# Designing an antibody Fv against a Comamonadaceae terminase

The target, a Comamonadaceae terminase or possibly one domain of it, with residues written unprefixed: MRKRPTKPKPPTGLSSEARALWVATNDEYSFETAADFALLRQLCETLDRLREIQVAIKTGGLMVAGSQGQMRVNPLLQAEEAARRTILAHVRALRLTSTLEI

The starting Fv, with heavy (H:) and light (L:) chains each numbered sequentially: VH: EVQLVESGGGLVQPGGSLRLSCAASGFTISDYGIHWVRQAPGKGLEWVASIFLRKGATYYADSVKGRFTISADTSKNTAYLQMNSLRAEDTAVYYCARGGSFLTKLAYAYWGQGTLVTVSS VL: DIQMTQSPSSLSASVGDRVTITCRASQSVDVFLAWYQQKPGKAPKLLIYSDSSLASGVPSRFSGSRSGTDFTLTISSLQPEDFATYYCQQLYDAPYTFGQGTKVEIK

Predicted complex (target, then binder):
């Protein structure tokens, strides 16, 4: 009988939350192709980016100083929304059925 | 409220069969992993089997492979453990538990009350 | 398969004592270790997940830590309700093995 294949390790540099996502999805889903693993890596990295963006918005606020000293909407709000869209697209492409809190 | 209720335990002869049920309420089992953990009298916890319902992936302890089958019926929100070729060492309280999802939590946060299986000649 | 070795197997302590329980994994499980408390006749209760995160409703006197493959559960000031058996479990890779347990008894 063959031993069960070694479970792929999470890519280096991920947060513990992103590593949990990697580990849990590898338990639940049989990834077969390099493209699947690339999408999962991108999902995990984007989740970490989203968390960094959210911390920066919380620290800096919804309005920030512009180049002329005027107050403007924090441009990270657009980056946050773009990251959310990317995460949802990857969740759909990988056929993940659970809800991420993003 | 999340609840798990095991049933189907009892006395059975060696070589016999028994099917345990884990009825879930307060959540949809298709969104989570469902796990069986057993505890022999006076002994520690032993992981038995897991099912992840998105793709139906199943995992078994070496001690039960080929004899036990974990399954689920999503229309009844219920997981099952079919136990065949039972041995005296399978005597234990059998718990079902809900595992974490891929979101953030890898741990068994919810457990049923357990159901006793006694395998005795 | 990943083995989880708990120590000690049992200990005796008084209310107010600091209690430390250790669990060693035979290979890396990253941070994916949980701690459970079990009282006689009851199902296990989750205390700690992801090596150090406190489960909802668990008192702050419980804490978890990791150094490599060595994991520690600490109870900073033991209370009467903390006399129980404690188990670790790795959730990194199937089989999702438990340690053999540590019984904490009143001195």
């Amino acid at each position: 009988m063959r031993k069960r294949p070694t479970k792929p390790k999470p890519p280096t540099g991920l947060s513990s939350e992103a590593r949990a996502l990697w580990v849990a999805t590898n338990d639940e889903y049989s990834f077969e192709t390099a493209a699947d693993f690339a999408l999962l890596r991108q999902l995990c990295e984007t989740l970490d980016r989203l968390r960094e963006i959210q911390v920066a918005i919380k620290t800096g606020g919804l309005m920030v100083a512009g180049s002329q000293g005027q107050m403007r909407v924090n441009p990270l709000l657009q980056a946050e929304e773009a990251a959310r869209r990317t995460i949802l697209a990857h969740v759909r492409a990988l056929r993940l059925t659970s809800t991420l809190e993003i | 409220e999340v609840q798990l209720v095991e049933s189907g335990g009892g006395l059975v002869q060696p070589g016999g069969s028994l099917r345990l049920s884990c009825a879930a309420s307060g959540f949809t089992i298709s969104d989570y992993g469902i796990h069986w953990v057993r505890q022999a009298p006076g002994k520690g916890l032993e992981w038995v089997a897991s099912i992840f319902l998105r793709k139906g992936a199943t995992y078994y302890a070496d001690s039960v492979k080929g004899r036990f089958t974990i399954s689920a019926d999503t229309s009844k929100n219920t997981a099952y453990l079919q136990m065949n070729s039972l041995r005296a060492e399978d005597t234990a309280v059998y718990y079902c538990a809900r595992g974490g999802s891929f979101l953030t939590k890898l741990a068994y946060a919810y457990w049923g009350q357990g159901t006793l299986v006694t395998v005795s000649s | 398969d990943i083995q989880m070795t708990q120590s000690p197997s049992s200990l005796s302590a008084s209310v107010g004592d600091r209690v430390t329980i250790t669990c060693r994994a035979s290979q890396s499980v990253d941070v994916f270790l949980a701690w459970y408390q079990q009282k006689p006749g009851k199902a296990p209760k989750l205390l700690i997940y992801s090596d150090s995160s406190l489960a909802s409703g668990v008192p702050s006197r419980f804490s978890g830590s990791r150094s490599g493959t060595d994991f520690t559960l600490t109870i900073s000031s033991l209370q009467p309700e903390d006399f129980a058996t404690y188990y670790c479990q790795q959730l990194y890779d199937a089989p999702y093995t438990f340690g053999q347990g540590t019984k904490v008894e009143i001195k």

Every structure and binding outcome described here was computed rather than measured.

## Design 1

H:A109K + L:F32I + L:Y92N was predicted to stabilize the complex relative to the starting Fv. L:I32 covered R19, A20 and V23, as the phenylalanine had. L:N92 gave up a backbone hydrogen bond to K7 and only grazed V23, while H:K109 had no steady partner.

The pose shifted: H:F102 left L96 for I87 and V91, H:S101 met E101, and the L:D30–R19 salt bridge and H:L103–L100 contact disappeared. Better burial of H:F102 may have helped, but no single edit could be credited. This design became the template, the running best on which further edits were made.

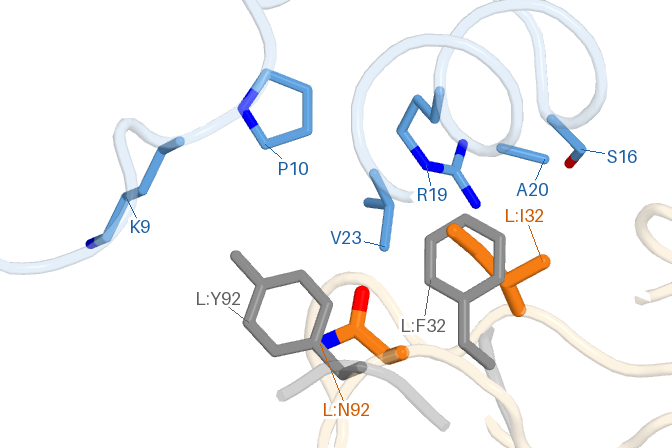
L:F32I and L:Y92N near K9, P10, S16, R19, A20 and V23, with old side chains gray, new ones orange and target residues blue. Dashes in these pictures mark polar contacts in a single prediction; the text follows the consensus of the predictions, so the two can differ.

## Design 2

Predicted affinity was much lower with H:F52V + L:S53T. The H:F52 ring had rested against D27, whereas valine touched E28 instead. L:T53 lost the serine's faint contact with E17. Removing the broad aromatic face was the likelier cause, though neither edit was tested alone.

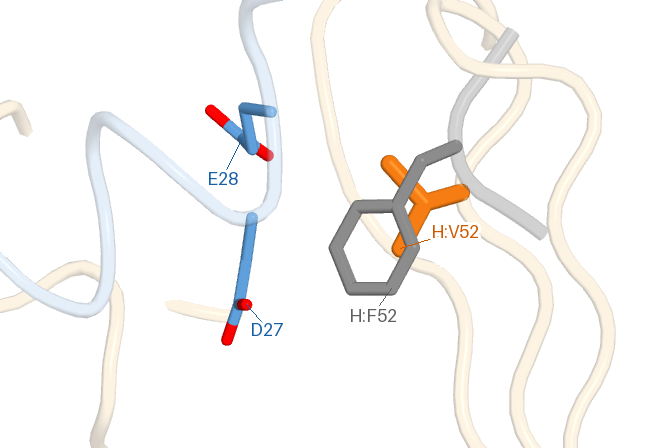
H:F52V beside target D27 and E28.

## Design 3

L:N92L was predicted to diminish binding. Leucine pressed against V23, which asparagine had only brushed, and the L:D30–R19 salt bridge returned. However, L:I32 lost R19, L:S50 lost E17, and L:D51 lost its hydrogen bond to S16. The extra hydrophobic contact apparently came at the expense of the light chain's wider fit.

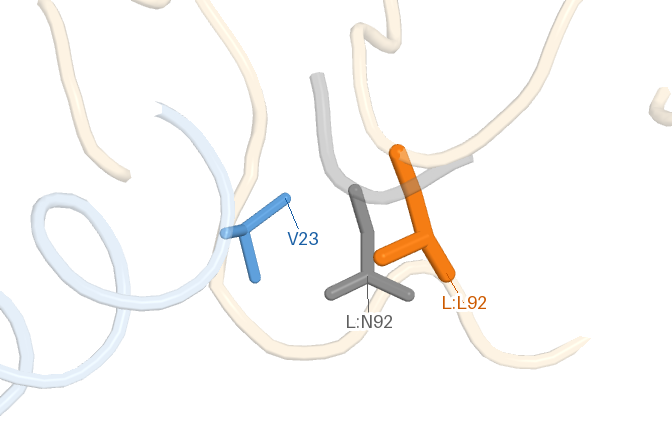
L:N92L beside target V23.

## Design 4

H:F52W + L:D51N + H:L106I was predicted to destabilize the complex severely. No reliable pose emerged, so only the old contacts offered clues. H:F52 had touched D27, H:L106 had lain against helical A20, V23 and A24, and L:D51 had hydrogen-bonded to S16 and paired with R19. Neutral asparagine cannot form that salt bridge, and a larger ring or β-branched side chain may have fitted poorly.

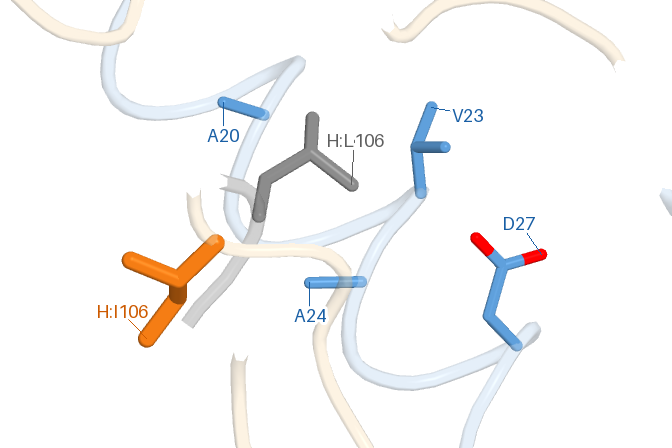
H:L106I laid onto the template's pose, near A20, V23, A24 and D27.

## Design 5

With H:Y32R + H:Y110F, predicted affinity was lower. H:Y32 had skimmed E28; arginine also reached S98 and T99, but only lightly and without forming a salt bridge. Neither residue at H:110 held a target contact. New hydrogen bonds to D27 and E28 appeared elsewhere, perhaps outweighed by H:F102 leaving I87 and L:S50 leaving E17.

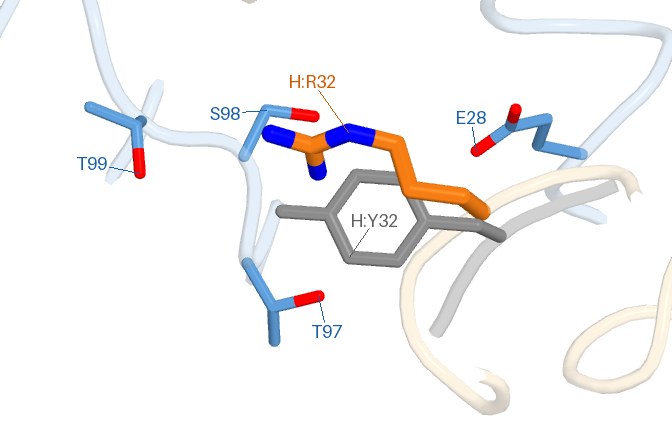
H:Y32R near target E28, T97, S98 and T99.

## Design 6

H:S101D was predicted to boost binding. Serine in this CDR-H3 position had touched E101, whereas aspartate lay against T99 in the same C-terminal loop of the target. The edit alone accounted for the gain, but the contacts did not clearly explain it, since an acid near a glutamate would ordinarily be unfavorable. H:D101 was carried into the template.

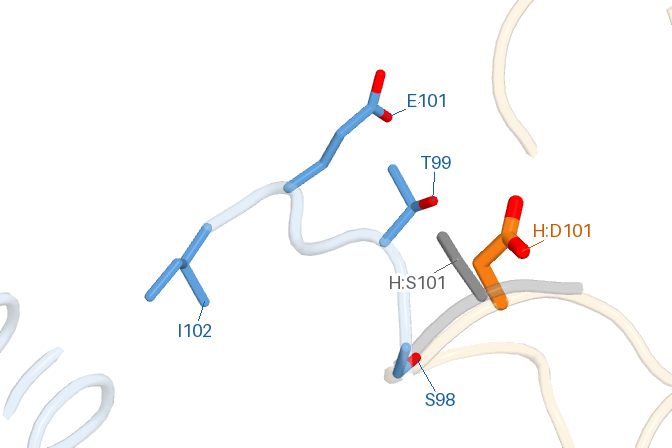
H:S101D near target S98, T99, E101 and I102.

## Design 7

H:R54D + L:S50K + L:N92Q was predicted to diminish binding sharply, and yielded no dependable pose. In the template, H:R54 had contacted E28 and Y29 and hydrogen-bonded to T97, L:S50 had adjoined E17, and the L:N92 backbone had bonded to K7. An aspartate near E28 could have been repelled, and lysine may have been too long for L:50 despite its complementary charge.

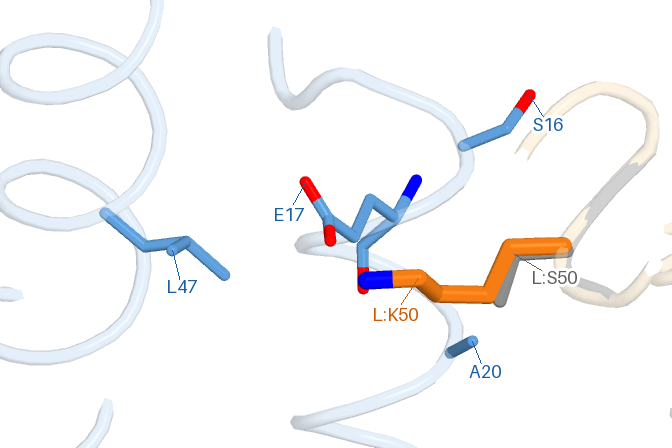
L:S50K laid onto the template's pose, near S16, E17, A20 and L47.

## Design 8

Predicted affinity was higher with H:L103V + H:K105R. H:V103 kept the leucine's contact with L47, added E17 and E101, and formed a backbone-to-backbone hydrogen bond with E101. H:R105 preserved the lysine's salt bridge with E28 while reaching A24 and bonding to the T97 backbone, a bridging role suited to arginine's multiple donors.

The backbones of H:D101 and H:F102 also gained bonds to S98 and E101, although H:R54 and H:K55 lost some contacts. Together, the edits seemed to fasten CDR-H3 along the target's C-terminal loop. Both entered the template.

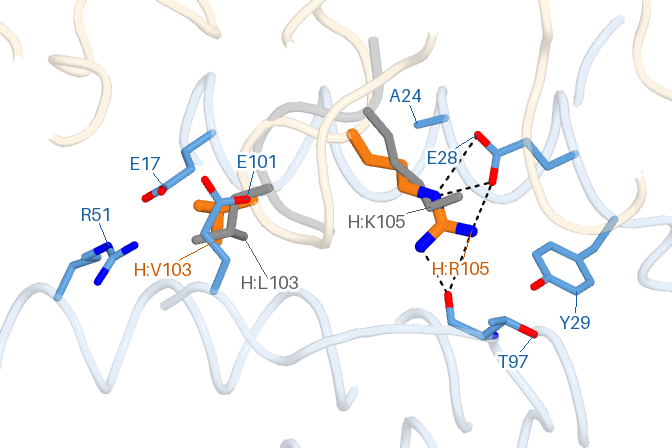
H:L103V and H:K105R among target E17, A24, E28, Y29, R51, T97 and E101.

## Design 9

L:S50H was predicted to destabilize the complex greatly. Serine had touched only E17, while histidine spread across S16, E17 and A20. Meanwhile H:D101, H:F102 and H:V103 lost their backbone bonds to S98 and E101. A bulky residue against this helix probably pushed CDR-H3 out of register, which would also fit the lysine in design 7.

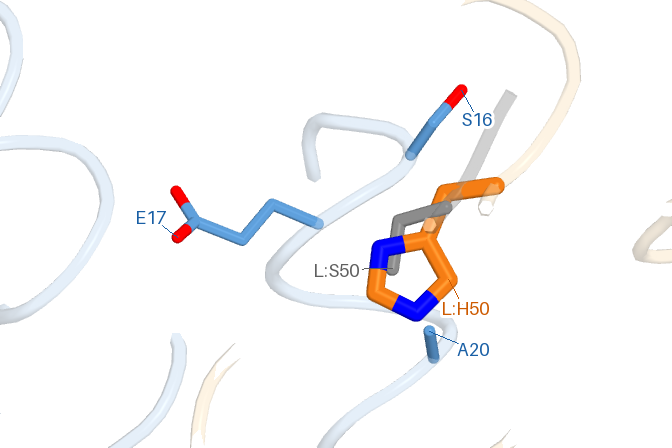
L:S50H beside target S16, E17 and A20.

## Design 10

For H:R105N, predicted affinity was far lower. Arginine had linked A24, E28 and the T97 backbone, but the short, neutral asparagine held no lasting contact. The pose moved, separating H:D31 from T97 and breaking the H:D101–S98 bond. This lone edit suggested that the position needed reach and positive charge.

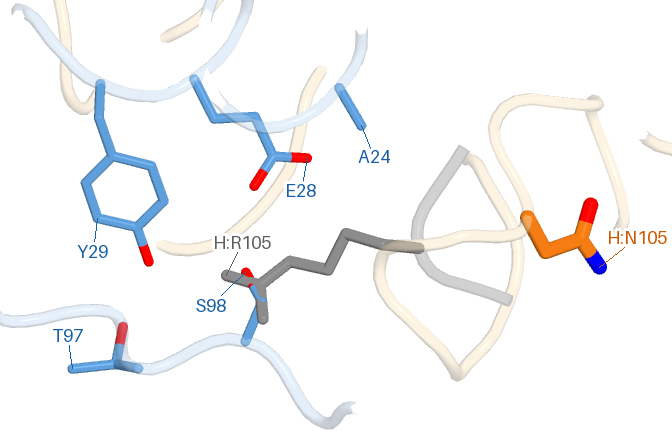
H:R105N near target A24, E28, Y29, T97 and S98.

## Design 11

H:D101S + L:N92Y, which restored both starting residues, was predicted to diminish binding greatly. L:Y92 retained the backbone bond to K7 and added V23. H:S101 touched E101 but gave up S98 and T99, and H:F102 and H:V103 lost their bonds to E101. Removing the like-charge pairing with E101 evidently did not compensate. This agreed with design 6, although the tyrosine may have contributed.

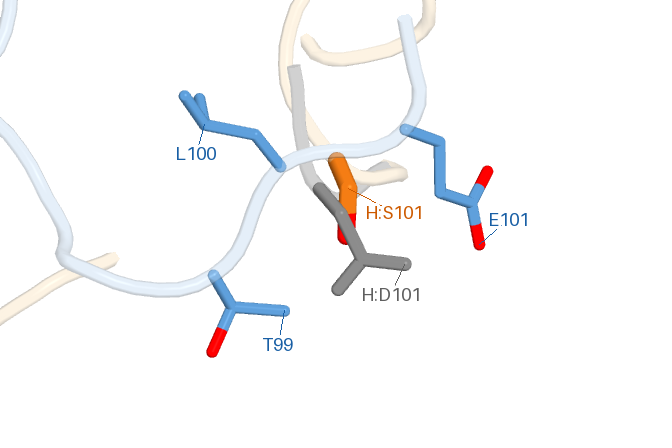
H:D101S near target T99, L100 and E101.

## Design 12

H:T104Q + L:N92Y was predicted to destabilize the complex markedly. H:T104 had hydrogen-bonded to E101 through both backbone and side chain; glutamine made no steady contact, and the H:D101–S98 bond also vanished. L:Y92 again kept K7 and added V23. Threonine's short hydroxyl-bearing side chain plausibly matched the spacing better, but its role was not isolated.

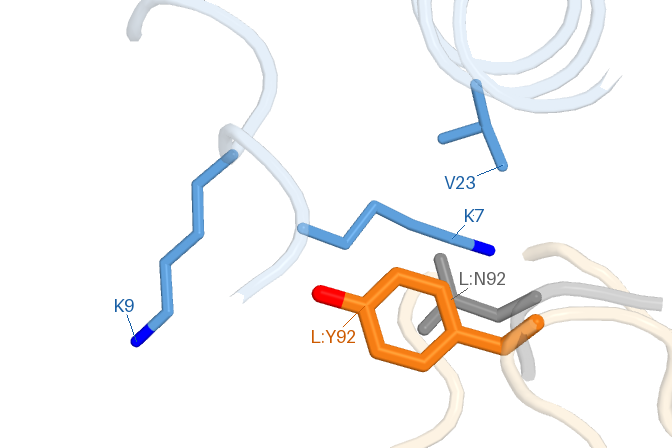
L:N92Y near target K7, K9 and V23.

## Design 13

Predicted affinity was lower for L:D30L + L:N92A. Leucine grazed R19 just as aspartate had, and alanine kept the K7 bond, which needs only backbone atoms. Farther away, H:F102 and H:T104 lost backbone bonds to E101. The nearly unchanged local contacts did not explain that loss.

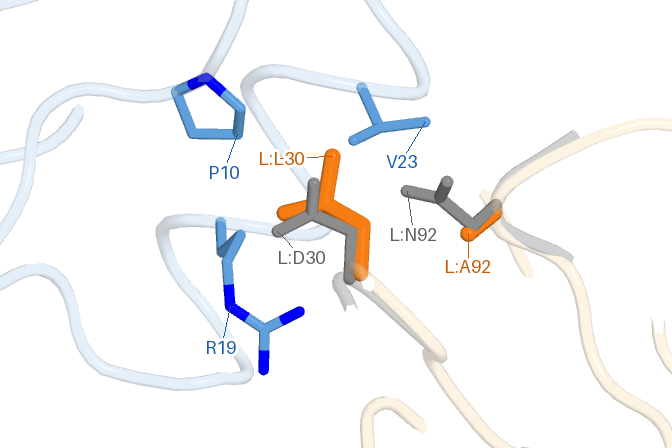
L:N92A and L:D30L near target P10, R19 and V23.

## Design 14

H:D101N + L:I32Y + L:Y96F was predicted to diminish binding steeply, with no trustworthy pose to inspect. Previously, H:D101 had engaged S98 and T99, L:I32 had covered R19, A20 and V23, and L:Y96 had brushed D27. Losing the aspartate or crowding the helix with tyrosine could each have mattered.

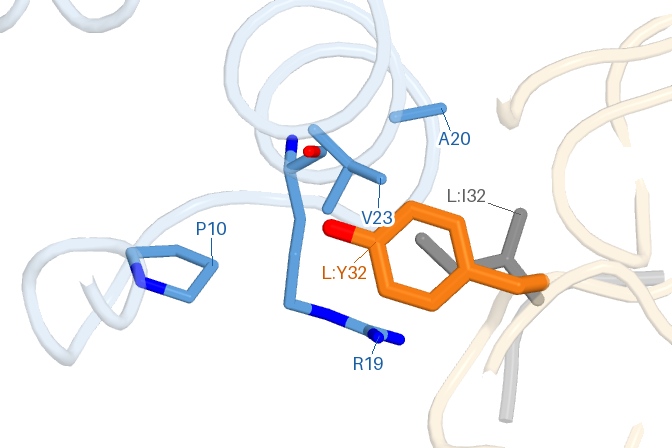
L:I32Y laid onto the template's pose, near P10, R19, A20 and V23.

## Design 15

With H:F52R + L:N92Y, predicted affinity was much lower. H:F52 had spanned D27 and E28, while arginine touched only D27 and formed no salt bridge. L:Y92 kept its backbone bond and leaned against K7. The H:D101–S98 and H:F102–E101 bonds were lost, as was H:F102's contact with V91. A positive charge apparently could not replace the ring, though the tyrosine again clouded attribution.

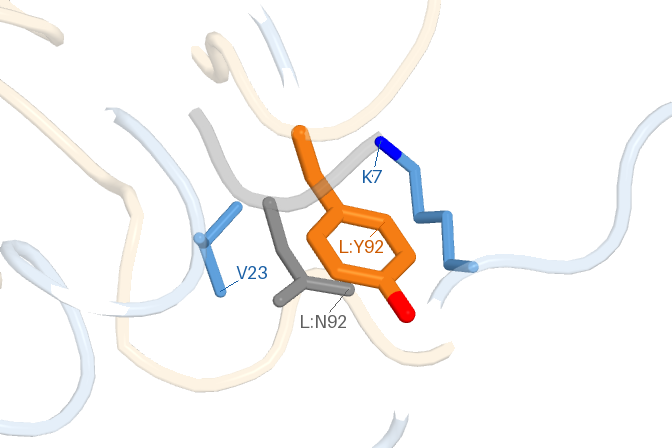
L:N92Y beside target K7 and V23.

## Design 16

H:Y32A + H:G100A was predicted to destabilize the complex strongly. H:Y32 had lightly touched E28, T97 and S98, and H:G100 had skimmed E101. Neither alanine held a contact, and H:F102 lost L43 and E101. The original residues may have supported CDR-H3's shape, glycine by allowing backbone angles unfavorable to alanine.

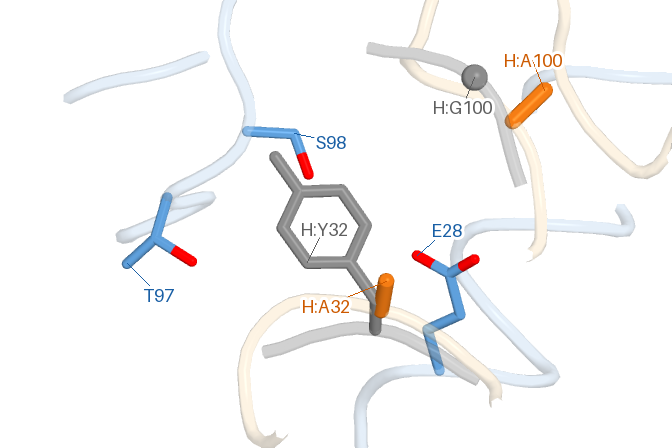
H:Y32A and H:G100A near target E28, T97 and S98.

## Design 17

H:F52A + H:L106F + L:D30I was predicted to diminish binding drastically, and the model settled on no convincing pose. Alanine removed the ring that had covered D27 and E28. Phenylalanine may have crowded A20, V23 and A24, where leucine had fitted. L:D30 had only grazed R19, making it a less obvious cause.

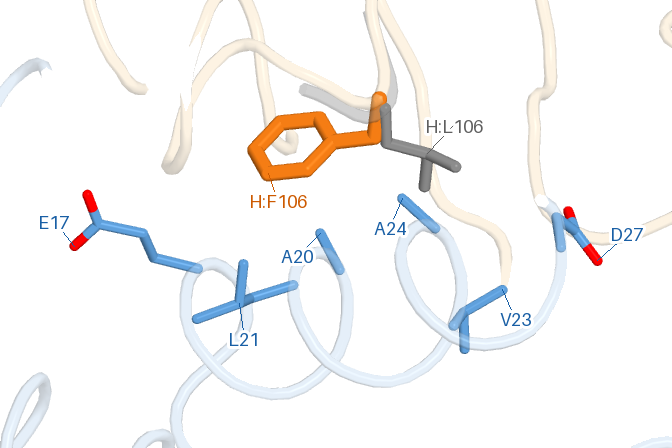
H:L106F laid onto the template's pose, near E17, A20, L21, V23, A24 and D27.

## Design 18

Predicted affinity was far lower with H:F102L + H:V103Q + L:Y96P. H:F102 had nestled among L21, L43, I87, V91 and residues L100 to I102. Leucine kept L21 and L100 but lay along L96, S98 and T99, away from L43, I87 and V91. H:Q103 bonded to the E101 backbone but lost E17 and L47, and L:P96 lost a faint D27 contact. H:D101 and H:T104 also lost hydrogen bonds. Leaving the hydrophobic pocket underfilled was a plausible cause.

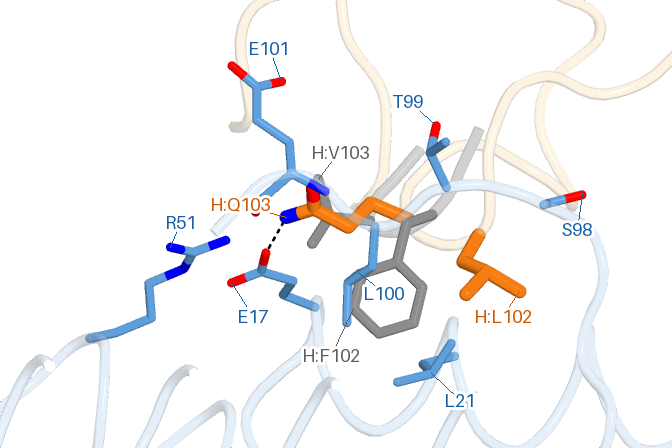
H:F102L and H:V103Q among target E17, L21, R51, S98, T99, L100 and E101.

## The best design

Design 8 was the best overall, combining H:S101D + H:L103V + H:K105R + H:A109K + L:F32I + L:Y92N. Its predicted affinity was far higher than that of the starting Fv, and its interface was modelled with confidence.

Its sequence: VH: EVQLVESGGGLVQPGGSLRLSCAASGFTISDYGIHWVRQAPGKGLEWVASIFLRKGATYYADSVKGRFTISADTSKNTAYLQMNSLRAEDTAVYYCARGGDFVTRLAYKYWGQGTLVTVSS VL: DIQMTQSPSSLSASVGDRVTITCRASQSVDVILAWYQQKPGKAPKLLIYSDSSLASGVPSRFSGSRSGTDFTLTISSLQPEDFATYYCQQLNDAPYTFGQGTKVEIK

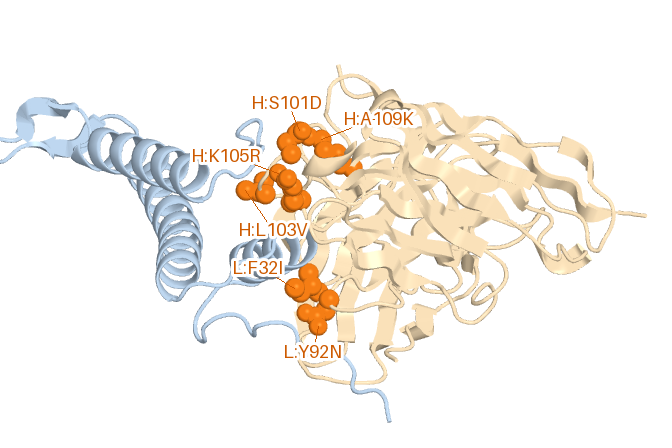
The final complex, with the target pale blue, the binder pale orange and side chains differing from the start as orange spheres.

## What this target wants from a binder

The predictions favored a CDR-H3 that filled the hydrophobic pocket while hydrogen-bonding along T97 to E101. Single edits supported aspartate at H:101 and a long, positive side chain at H:105, where arginine bridged E28 and T97. Combined edits and contacts suggested an aromatic H:F102 against L21, L43, I87 and V91, a compact H:V103 against L47, and a leucine at H:106 against A20, V23 and A24. H:T104 and H:K109 supplied a hydroxyl and a positive charge for E101.

Around this core, the models favored phenylalanine at H:52 over D27 and E28, a small L:S50 beside E17, an acidic L:D51 for S16 and R19, and an aliphatic L:I32 against the helix. No replacement for L:N92 appeared in an improved design.

The changes to avoid, on these predictions, were bulk at L:50, a short neutral residue at H:105 and leucine at L:92. Added local contacts repeatedly accompanied lower predicted affinity when CDR-H3 lost its backbone bonds to S98 and E101.